User: The target is a DUF3806 domain-containing protein from Capnocytophaga.

Target sequence: MSYTQDNFQDWIFYIDDKMDDFTQNFAQQHHLTLDYSIQSLDDLEQWIFTNFENNTLLIENAKLLDLLTIYIGETFRKHIGGKWVMNTENKKNAYYMLPVLWSENFKGVIYKSPRTYATACISRKKGNYISTILKNNMADMGIEVGE

Starting minibinder sequence: MEREQKVYNRVEKAWEAIVDIADYLLEQTSSPASRRSILKAAGDITEALLALADDAEFDAIKR

A model of the two together, with the target as the first chain:
């Protein structure tokens, strides 16, 4: 299992540019409002499992999966904080070579993994899988869940 | 929270075992087709294991 071909430091460096394009152009093309709100996660989740019958199809679209990972992660950061980290040295770590979020304030599972939220939501088909994970994290941290 | 940590710890142990098995099997063959099959199987299992950790985060408030 390997991360995308982007260098992690370069990957972080280009997040803002990628999200400008994604939240403006991709969102407009697909009739989504991607404003980093909790509701946008439900709208995006519905779009994902409507357009991908299984997670293998999404995984094969590496560029799109990367953008989804960044959007979900940036949405999490705006609500619960954290920074992007990647374990590039310990192959036995479950998140080896995956971009994840970490904060000293996270409870329970201390690494949040937006990439796997994007792929898992397809098979779970809850419609609120990703947003419920975010809300649960907010509750664990004592952060009030708004709209 | 403690239940979520127990799930994560078990996922990590399973991950370690999958890495060890894949490394061993890759040492047993130089066939490109066999190596691709081994890596695909390991990747598929990994995706499933990490989704179980995500499920634990999804279920946290329901307890």
């Amino acid at each position: 299992m390997s991360y995308t071909q982007d260098n992690f430091q370069d990957w972080i460096f280009y997040i803002d540019d990628k999200m400008d394009d994604f939240t403006q152009n991709f969102a407009q093309q697909h009739h989504l409002t991607l404003d980093y709100s909790i509701q946008s996660l439900d709208d995006l989740e519905q779009w994902i499992f409507t357009n991908f019958e299984n997670n293998t199809l999404l995984i094969e679209n590496a560029k799109l999966l990367d953008l989804l990972t960044i959007y979900i992660g940036e949405t999490f950061r705006k609500h619960i904080g954290g920074k992007w980290v990647m374990n590039t040295e310990n192959k036995k770590n479950a998140y080896y070579m995956l971009p994840v979020l970490w904060s000293e304030n996270f409870k329970g599972v201390i690494y949040k993994s937006p990439r796997t939220y994007a792929t898992a939501c397809i098979s779970r088909k809850k419609g609120n899988y990703i947003s419920t994970i975010l809300k649960n994290n907010m509750a664990d941290m004592g952060i009030e869940v708004g709209e | 929270m403690e239940r979520e940590q127990k799930v994560y710890n078990r996922v990590e142990k399973a991950w370690e075992a999958i890495v060890d098995i894949a490394d061993y099997l890759l040492e047993q063959t130089s066939s490109p087709a066999s190596r691709r099959s081994i890596l695909k199987a390991a990747g598929d299992i990994t995706e499933a294991l990490l989704a179980l950790a995500d499920d634990a985060e999804f279920d946290a408030i329901k307890r």

All structures and binding outcomes here are computed predictions, not experimental measurements.

Binder Ile61, on helix 2, rests against target Asn136. Is the Ile61→Trp variant going to bind the target worse?

Expert: No, it is predicted to bind about equally, so the starting design remains the template. Tryptophan meets the same Asn136, and despite small contact gains elsewhere, its larger ring seems to add little.

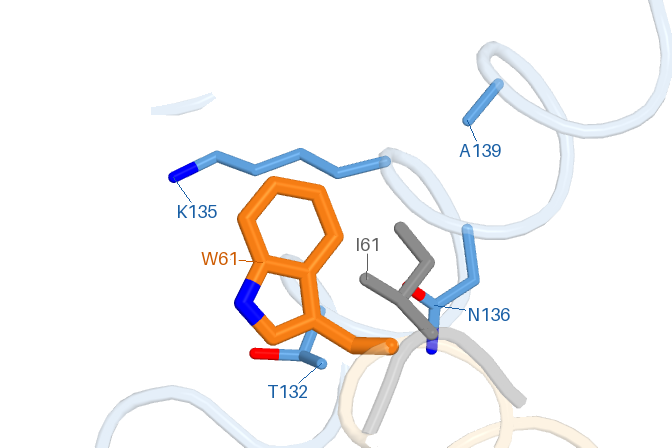
Ile61→Trp near target Thr132 and Asn136, with the old side chain gray, the new one orange and target residues blue. Each close-up shows one of several predicted models, with close polar atoms joined by dashes; the text counts only contacts that most of the models share.

User: Binder Phe58, on helix 2, lies against target Lys126, Tyr129, Thr132 and Ile133, and its backbone hydrogen-bonds to Asn136. What is the expected binding outcome of Phe58→Glu?

Expert: Binding is expected to diminish greatly, and the template stays. No reliable bound arrangement emerges. Putting a charge where an aromatic ring covered a largely nonpolar patch probably removes an anchor.

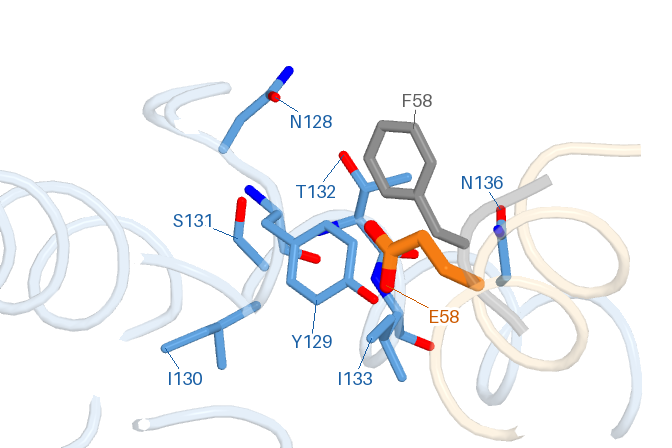
Phe58→Glu laid onto the template's pose, near target Tyr129, Thr132 and Ile133.

User: Binder Met1, at the tip of the chain, touches target Lys107 and Gly108. Does Met1→Arg do anything to binding at all?

Expert: Not really, it is predicted to be neutral and is not kept. Arginine forms a salt bridge with target Asp140 instead, apparently trading one peripheral contact for another of similar worth.

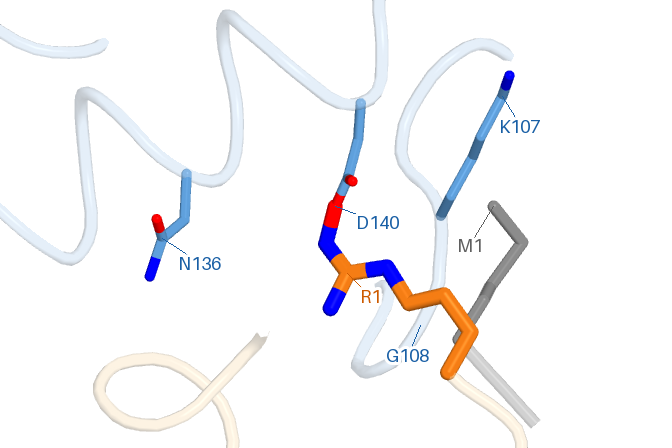
Met1→Arg near target Lys107, Gly108 and Asp140.

User: Back at binder Phe58, which covers target Tyr129 and Ile133, is Phe58→Asn likely to strengthen binding?

Expert: No, predicted binding is far weaker, so phenylalanine stays. Again the binder cannot be placed with confidence. Since asparagine is uncharged, the problem it shares with glutamate is probably the loss of the ring's broad nonpolar surface.

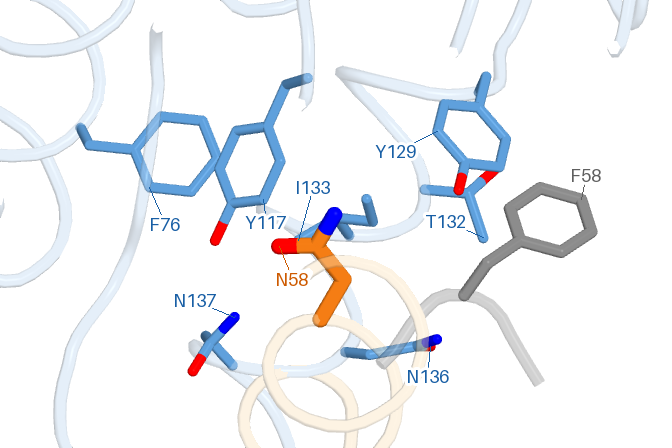
Phe58→Asn laid onto the template's pose, near target Tyr129, Ile133 and Asn136.

User: Binder Gln5, on helix 1, grazes target Gly108. Binder Asp54, on helix 2, hydrogen-bonds to target Thr116 and sits against Tyr117 and Tyr129. Would Gln5→His with Asp54→Leu strengthen how the binder grips the target?

Expert: No, the pair weakens the modelled grip and is dropped. Histidine settles against Gly108. Leucine keeps aspartate's neighbours but cannot make its hydrogen bond, and binder Glu57 loses its own to target Tyr117. Those losses may be responsible, though neither mutation is tested alone.

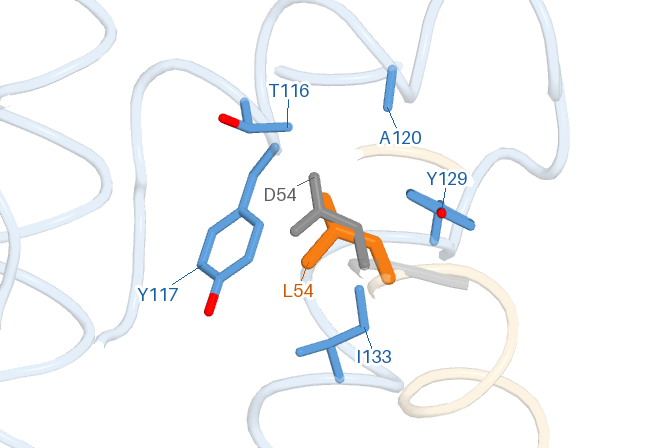
Asp54→Leu near target Thr116, Tyr117 and Tyr129.

User: Binder Ala53, on helix 2, only just reaches target Tyr95. What happens to binding when the binder carries Ala53→Val?

Expert: Predicted binding improves, and this variant becomes the template. Valine meets target Val109, and its extra methyl groups plausibly fill a small nonpolar gap. Elsewhere, binder Glu12 gains a hydrogen bond to the backbone of target Ala94, while binder Ile61 slips off target Asn136.

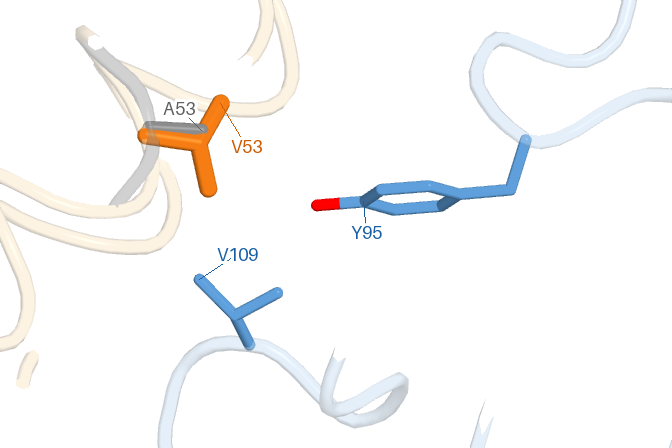
Ala53→Val near target Tyr95 and Val109.

User: Binder Trp15, on helix 1, lies along the target loop from Lys92 to Ala94 and hydrogen-bonds to the backbone of Lys91 and Asn93. Is the Trp15→Lys variant going to bind worse?

Expert: No, it is predicted to bind better, and Lys15 joins the template. Lysine keeps both hydrogen bonds and the Ala94 contact, while binder Tyr8 gains contact with target Ala94 and Tyr111. A flexible chain ending in an amine may suit the loop's backbone carbonyls better than a rigid ring does.

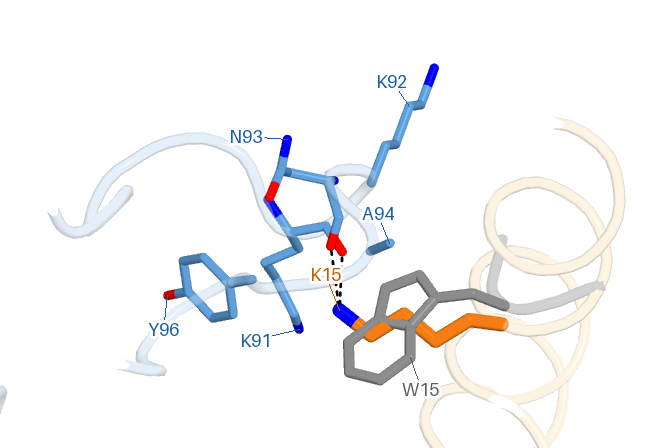
Trp15→Lys near target Lys91, Lys92, Asn93 and Ala94.

User: Binder Gln5 now brushes target Gly108, Val109 and Ile110. What is the expected outcome of Gln5→Trp?

Expert: Binding is expected to be unchanged, so glutamine stays. Tryptophan makes fuller contact with Val109 and Ile110, which looks chemically favorable, and the contacts do not explain why it brings no gain.

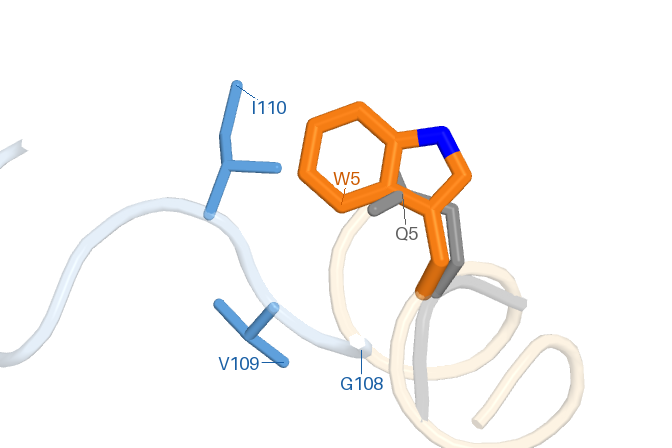
Gln5→Trp near target Gly108, Val109 and Ile110.

User: Binder Glu12, on helix 1, touches target Asn93 and hydrogen-bonds to the backbone of Ala94. Binder Ile61 is back against target Asn136 in this template. Does Glu12→Gln with Ile61→Gly do anything to binding?

Expert: Yes, it strengthens predicted binding, and both mutations enter the template. Glutamine keeps those contacts and adds a hydrogen bond to the backbone of target Lys92, while glycine scarcely reaches Asn136. An amide can donate to a backbone carbonyl as a carboxylate cannot, which may help, but the credit cannot be assigned to either mutation alone.

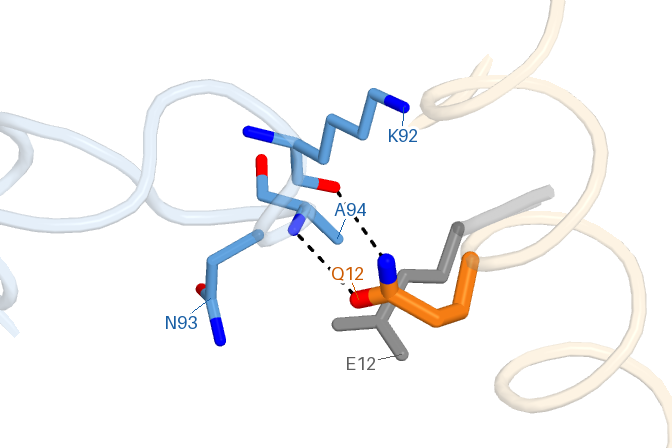
Glu12→Gln near target Lys92, Asn93 and Ala94.

User: Binder Phe58 still covers target Lys126, Tyr129, Thr132 and Ile133. Is Phe58→Ser likely to strengthen binding?

Expert: No, it is predicted to weaken it, and the template stands. Serine hydrogen-bonds to Lys126 and the backbone of Tyr129 and still touches Ile133, but the Thr132 contact goes. New polar bonds apparently cannot make up for the missing ring.

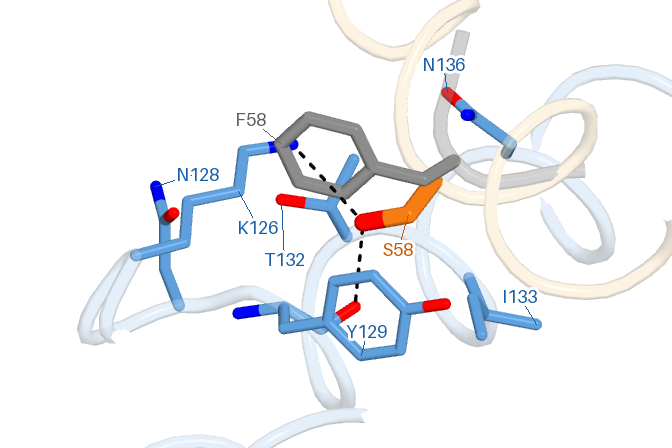
Phe58→Ser near target Lys126, Tyr129, Thr132 and Ile133.

User: Binder Glu16, on helix 1, leans on target Lys92. Binder Asp55, on helix 2, forms a salt bridge with target Arg124 and hydrogen-bonds to Tyr129. Would Glu16→Leu with Asp55→Leu strengthen the grip?

Expert: No, the modelled grip weakens, and neither is kept. The binder docks differently, with Leu16 against target Ile59, Arg115, Thr116 and Thr119, and Leu55 without a stable partner. Losing aspartate's polar bonds, adding a nonpolar patch on helix 1, or both could drive the shift.

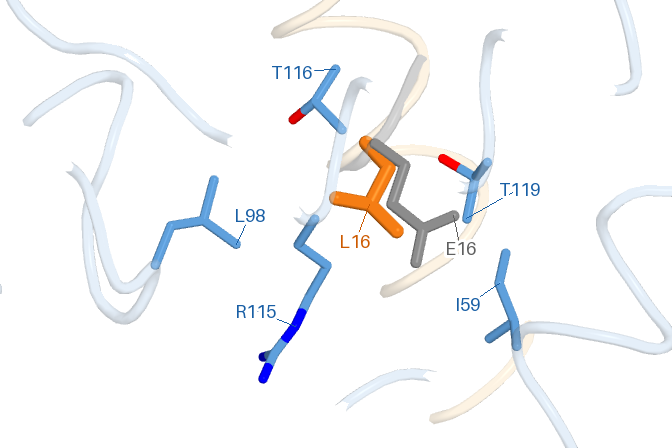
Glu16→Leu with the old binder laid onto the new pose, near target Ile59, Arg115, Thr116 and Thr119.

User: Binder Ile18, on helix 1, makes no lasting contact with the target. What happens to binding with Ile18→Leu?

Expert: Predicted binding stays level, and the template is unchanged. Leucine does not engage the target either, so this conservative swap probably leaves the interface alone.

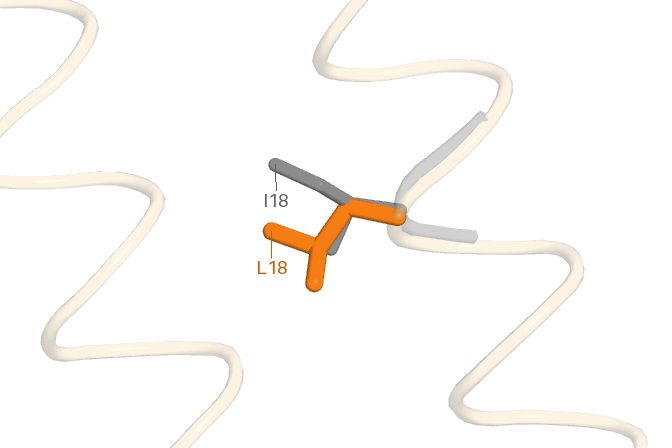
Ile18→Leu, with no target residue close enough to be drawn.

User: Binder Glu47, on helix 2, touches target Ile59, pairs with Arg115 and hydrogen-bonds to Thr119. Binder Asp54 still bonds to target Thr116 beside Tyr117 and Tyr129. Is the variant with Glu47→Leu and Asp54→Glu going to bind worse?

Expert: Yes, far worse in the prediction, so both are dropped. Leucine lies against target Leu98, Arg115 and Thr116 without the old polar bonds. Binder Glu54 hydrogen-bonds to target Tyr95 and Thr116 but leaves Tyr129. The longer acid may fit poorly, or leucine may suit its partly polar surroundings badly; this variant cannot separate the two.

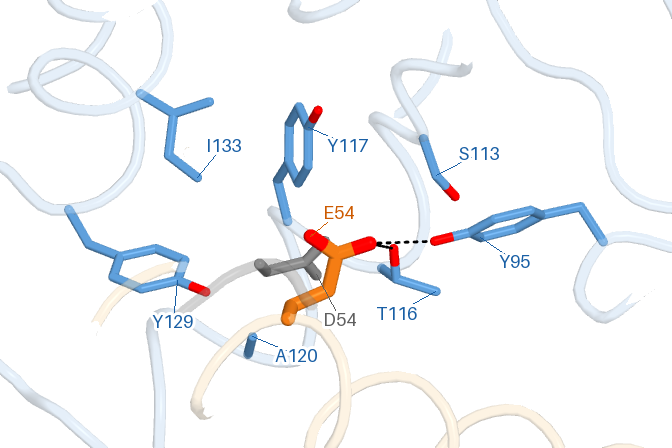
Asp54→Glu near target Tyr95, Thr116, Tyr117 and Tyr129.

User: Taking binder Asp54 alone, in its niche among target Thr116, Tyr117 and Tyr129, what is the expected outcome of Asp54→Trp?

Expert: Diminished binding is expected, so aspartate stays. Tryptophan retains those neighbours and a hydrogen bond to Thr116, and also reaches target Tyr95 and Ser113. However, binder Tyr8 loses contact with target Val109, and binder Gln12 and Leu50 no longer rest on target Ala94. The bulk seems to disturb the surrounding fit, consistent with a preference for a short polar residue here.

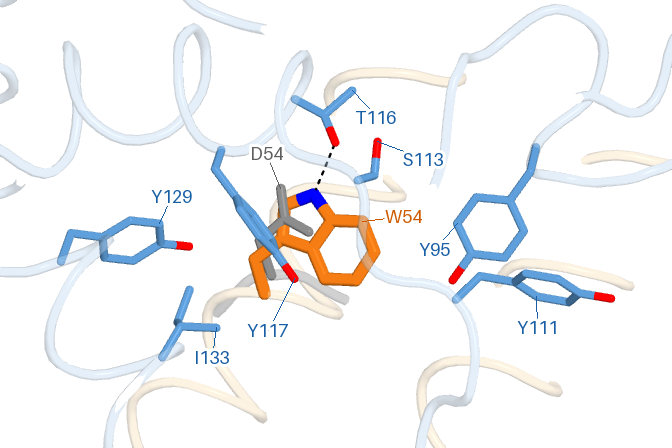
Asp54→Trp near target Tyr95, Ser113, Thr116, Tyr117 and Tyr129.

User: Binder Asp20, on helix 1, forms a salt bridge with target Lys92, and binder Ala60, on helix 2, skims target Asn136. Does Asp20→Gln with Ala60→Ser do anything to binding at all?

Expert: Not really, the pair is computed to be neutral and is not carried forward. Glutamine only grazes Lys92, and serine lightly touches target Asn136 and Asp140. The lost salt bridge may be worth little, as is common when water competes for the charges.

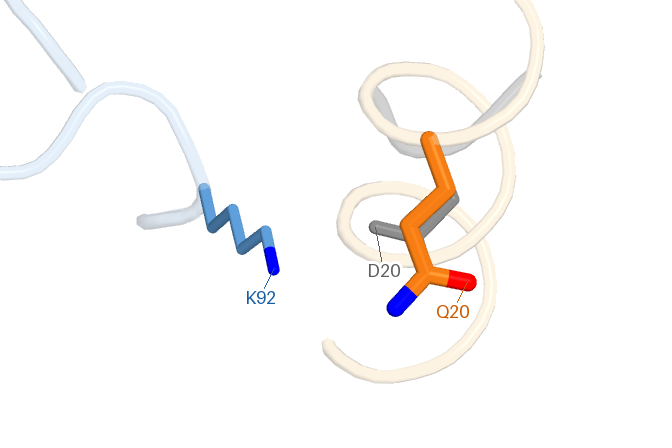
Asp20→Gln near target Lys92.

User: Binder Glu2, in the loop before helix 1, has no consistent target partner. Is Glu2→Ser likely to strengthen binding?

Expert: No, it is predicted to be neutral, and the template holds. Serine just brushes target Gly108, probably too lightly to matter.

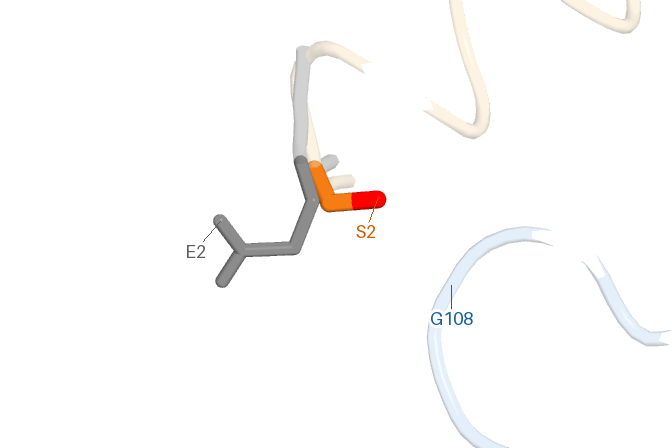
Glu2→Ser near target Gly108.

User: Binder Ala22, on helix 1, also lacks a regular target contact. Would Ala22→Val strengthen the grip?

Expert: No, modelled binding stays roughly where it was, and alanine remains. Valine finds no partner either, suggesting that the added methyl groups have no target surface within reach.

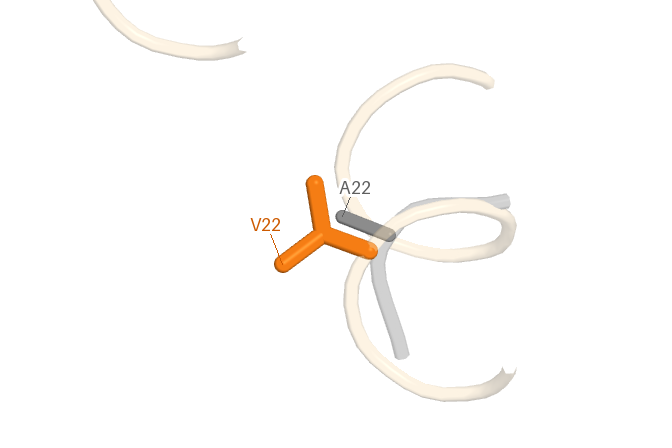
Ala22→Val, with no target residue close enough to be drawn.

User: Binder Glu47 still engages target Ile59, Arg115 and Thr119. What happens to binding when the binder carries Glu47→Gln?

Expert: Predicted binding stays level, so the template keeps glutamate. Glutamine makes only faint contact with Arg115 and Thr119, so the salt bridge and hydrogen bond appear dispensable. That casts suspicion on Asp54→Glu in the earlier pair, although leucine at binder position 47 could carry its own cost.

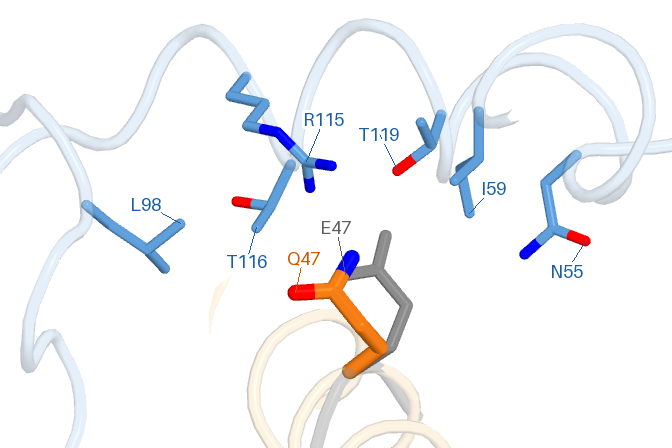
Glu47→Gln near target Ile59, Arg115 and Thr119.

User: Which design ranks highest overall?

Expert: The template carrying Glu12→Gln, Trp15→Lys, Ala53→Val and Ile61→Gly. It is predicted to bind far better than the starting design, with a confidently modelled interface.

Final sequence: MEREQKVYNRVQKAKEAIVDIADYLLEQTSSPASRRSILKAAGDITEALLALVDDAEFDAGKR

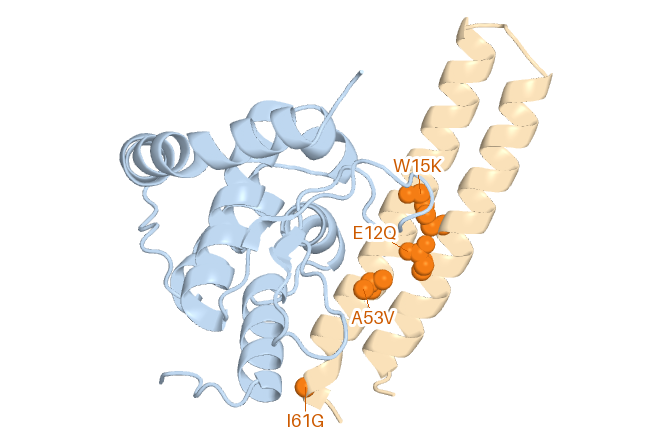
The whole final complex, with the target pale blue, the binder pale orange and the side chains that differ from the start as orange spheres.

User: What does this target want from a binder?

Expert: On binder helix 2, the predictions favor an aromatic Phe58 over target Tyr129 and Ile133, a short polar Asp54 beside target Thr116, and a compact nonpolar Val53 against target Val109. Binder Asp55, paired with target Arg124, looks worth keeping, though it is only changed alongside another residue. Binder Leu50 and Glu57 also sit in the interface but are untested.

On helix 1, they favor flexible hydrogen-bond donors facing the backbone of the target loop from Lys91 to Ala94: binder Lys15, and possibly Gln12, which arrives together with Gly61. The mutations tried at binder positions 1, 2, 18, 20, 22 and 60 make little predicted difference, as do tryptophan at 5 or 61 and glutamine at 47.

The predictions argue against small polar or acidic residues at binder position 58 and against larger side chains at 54, even ones that touch more of the target. Less directly, they also disfavor leucine in place of the binder's acids at 16, 47 and 55.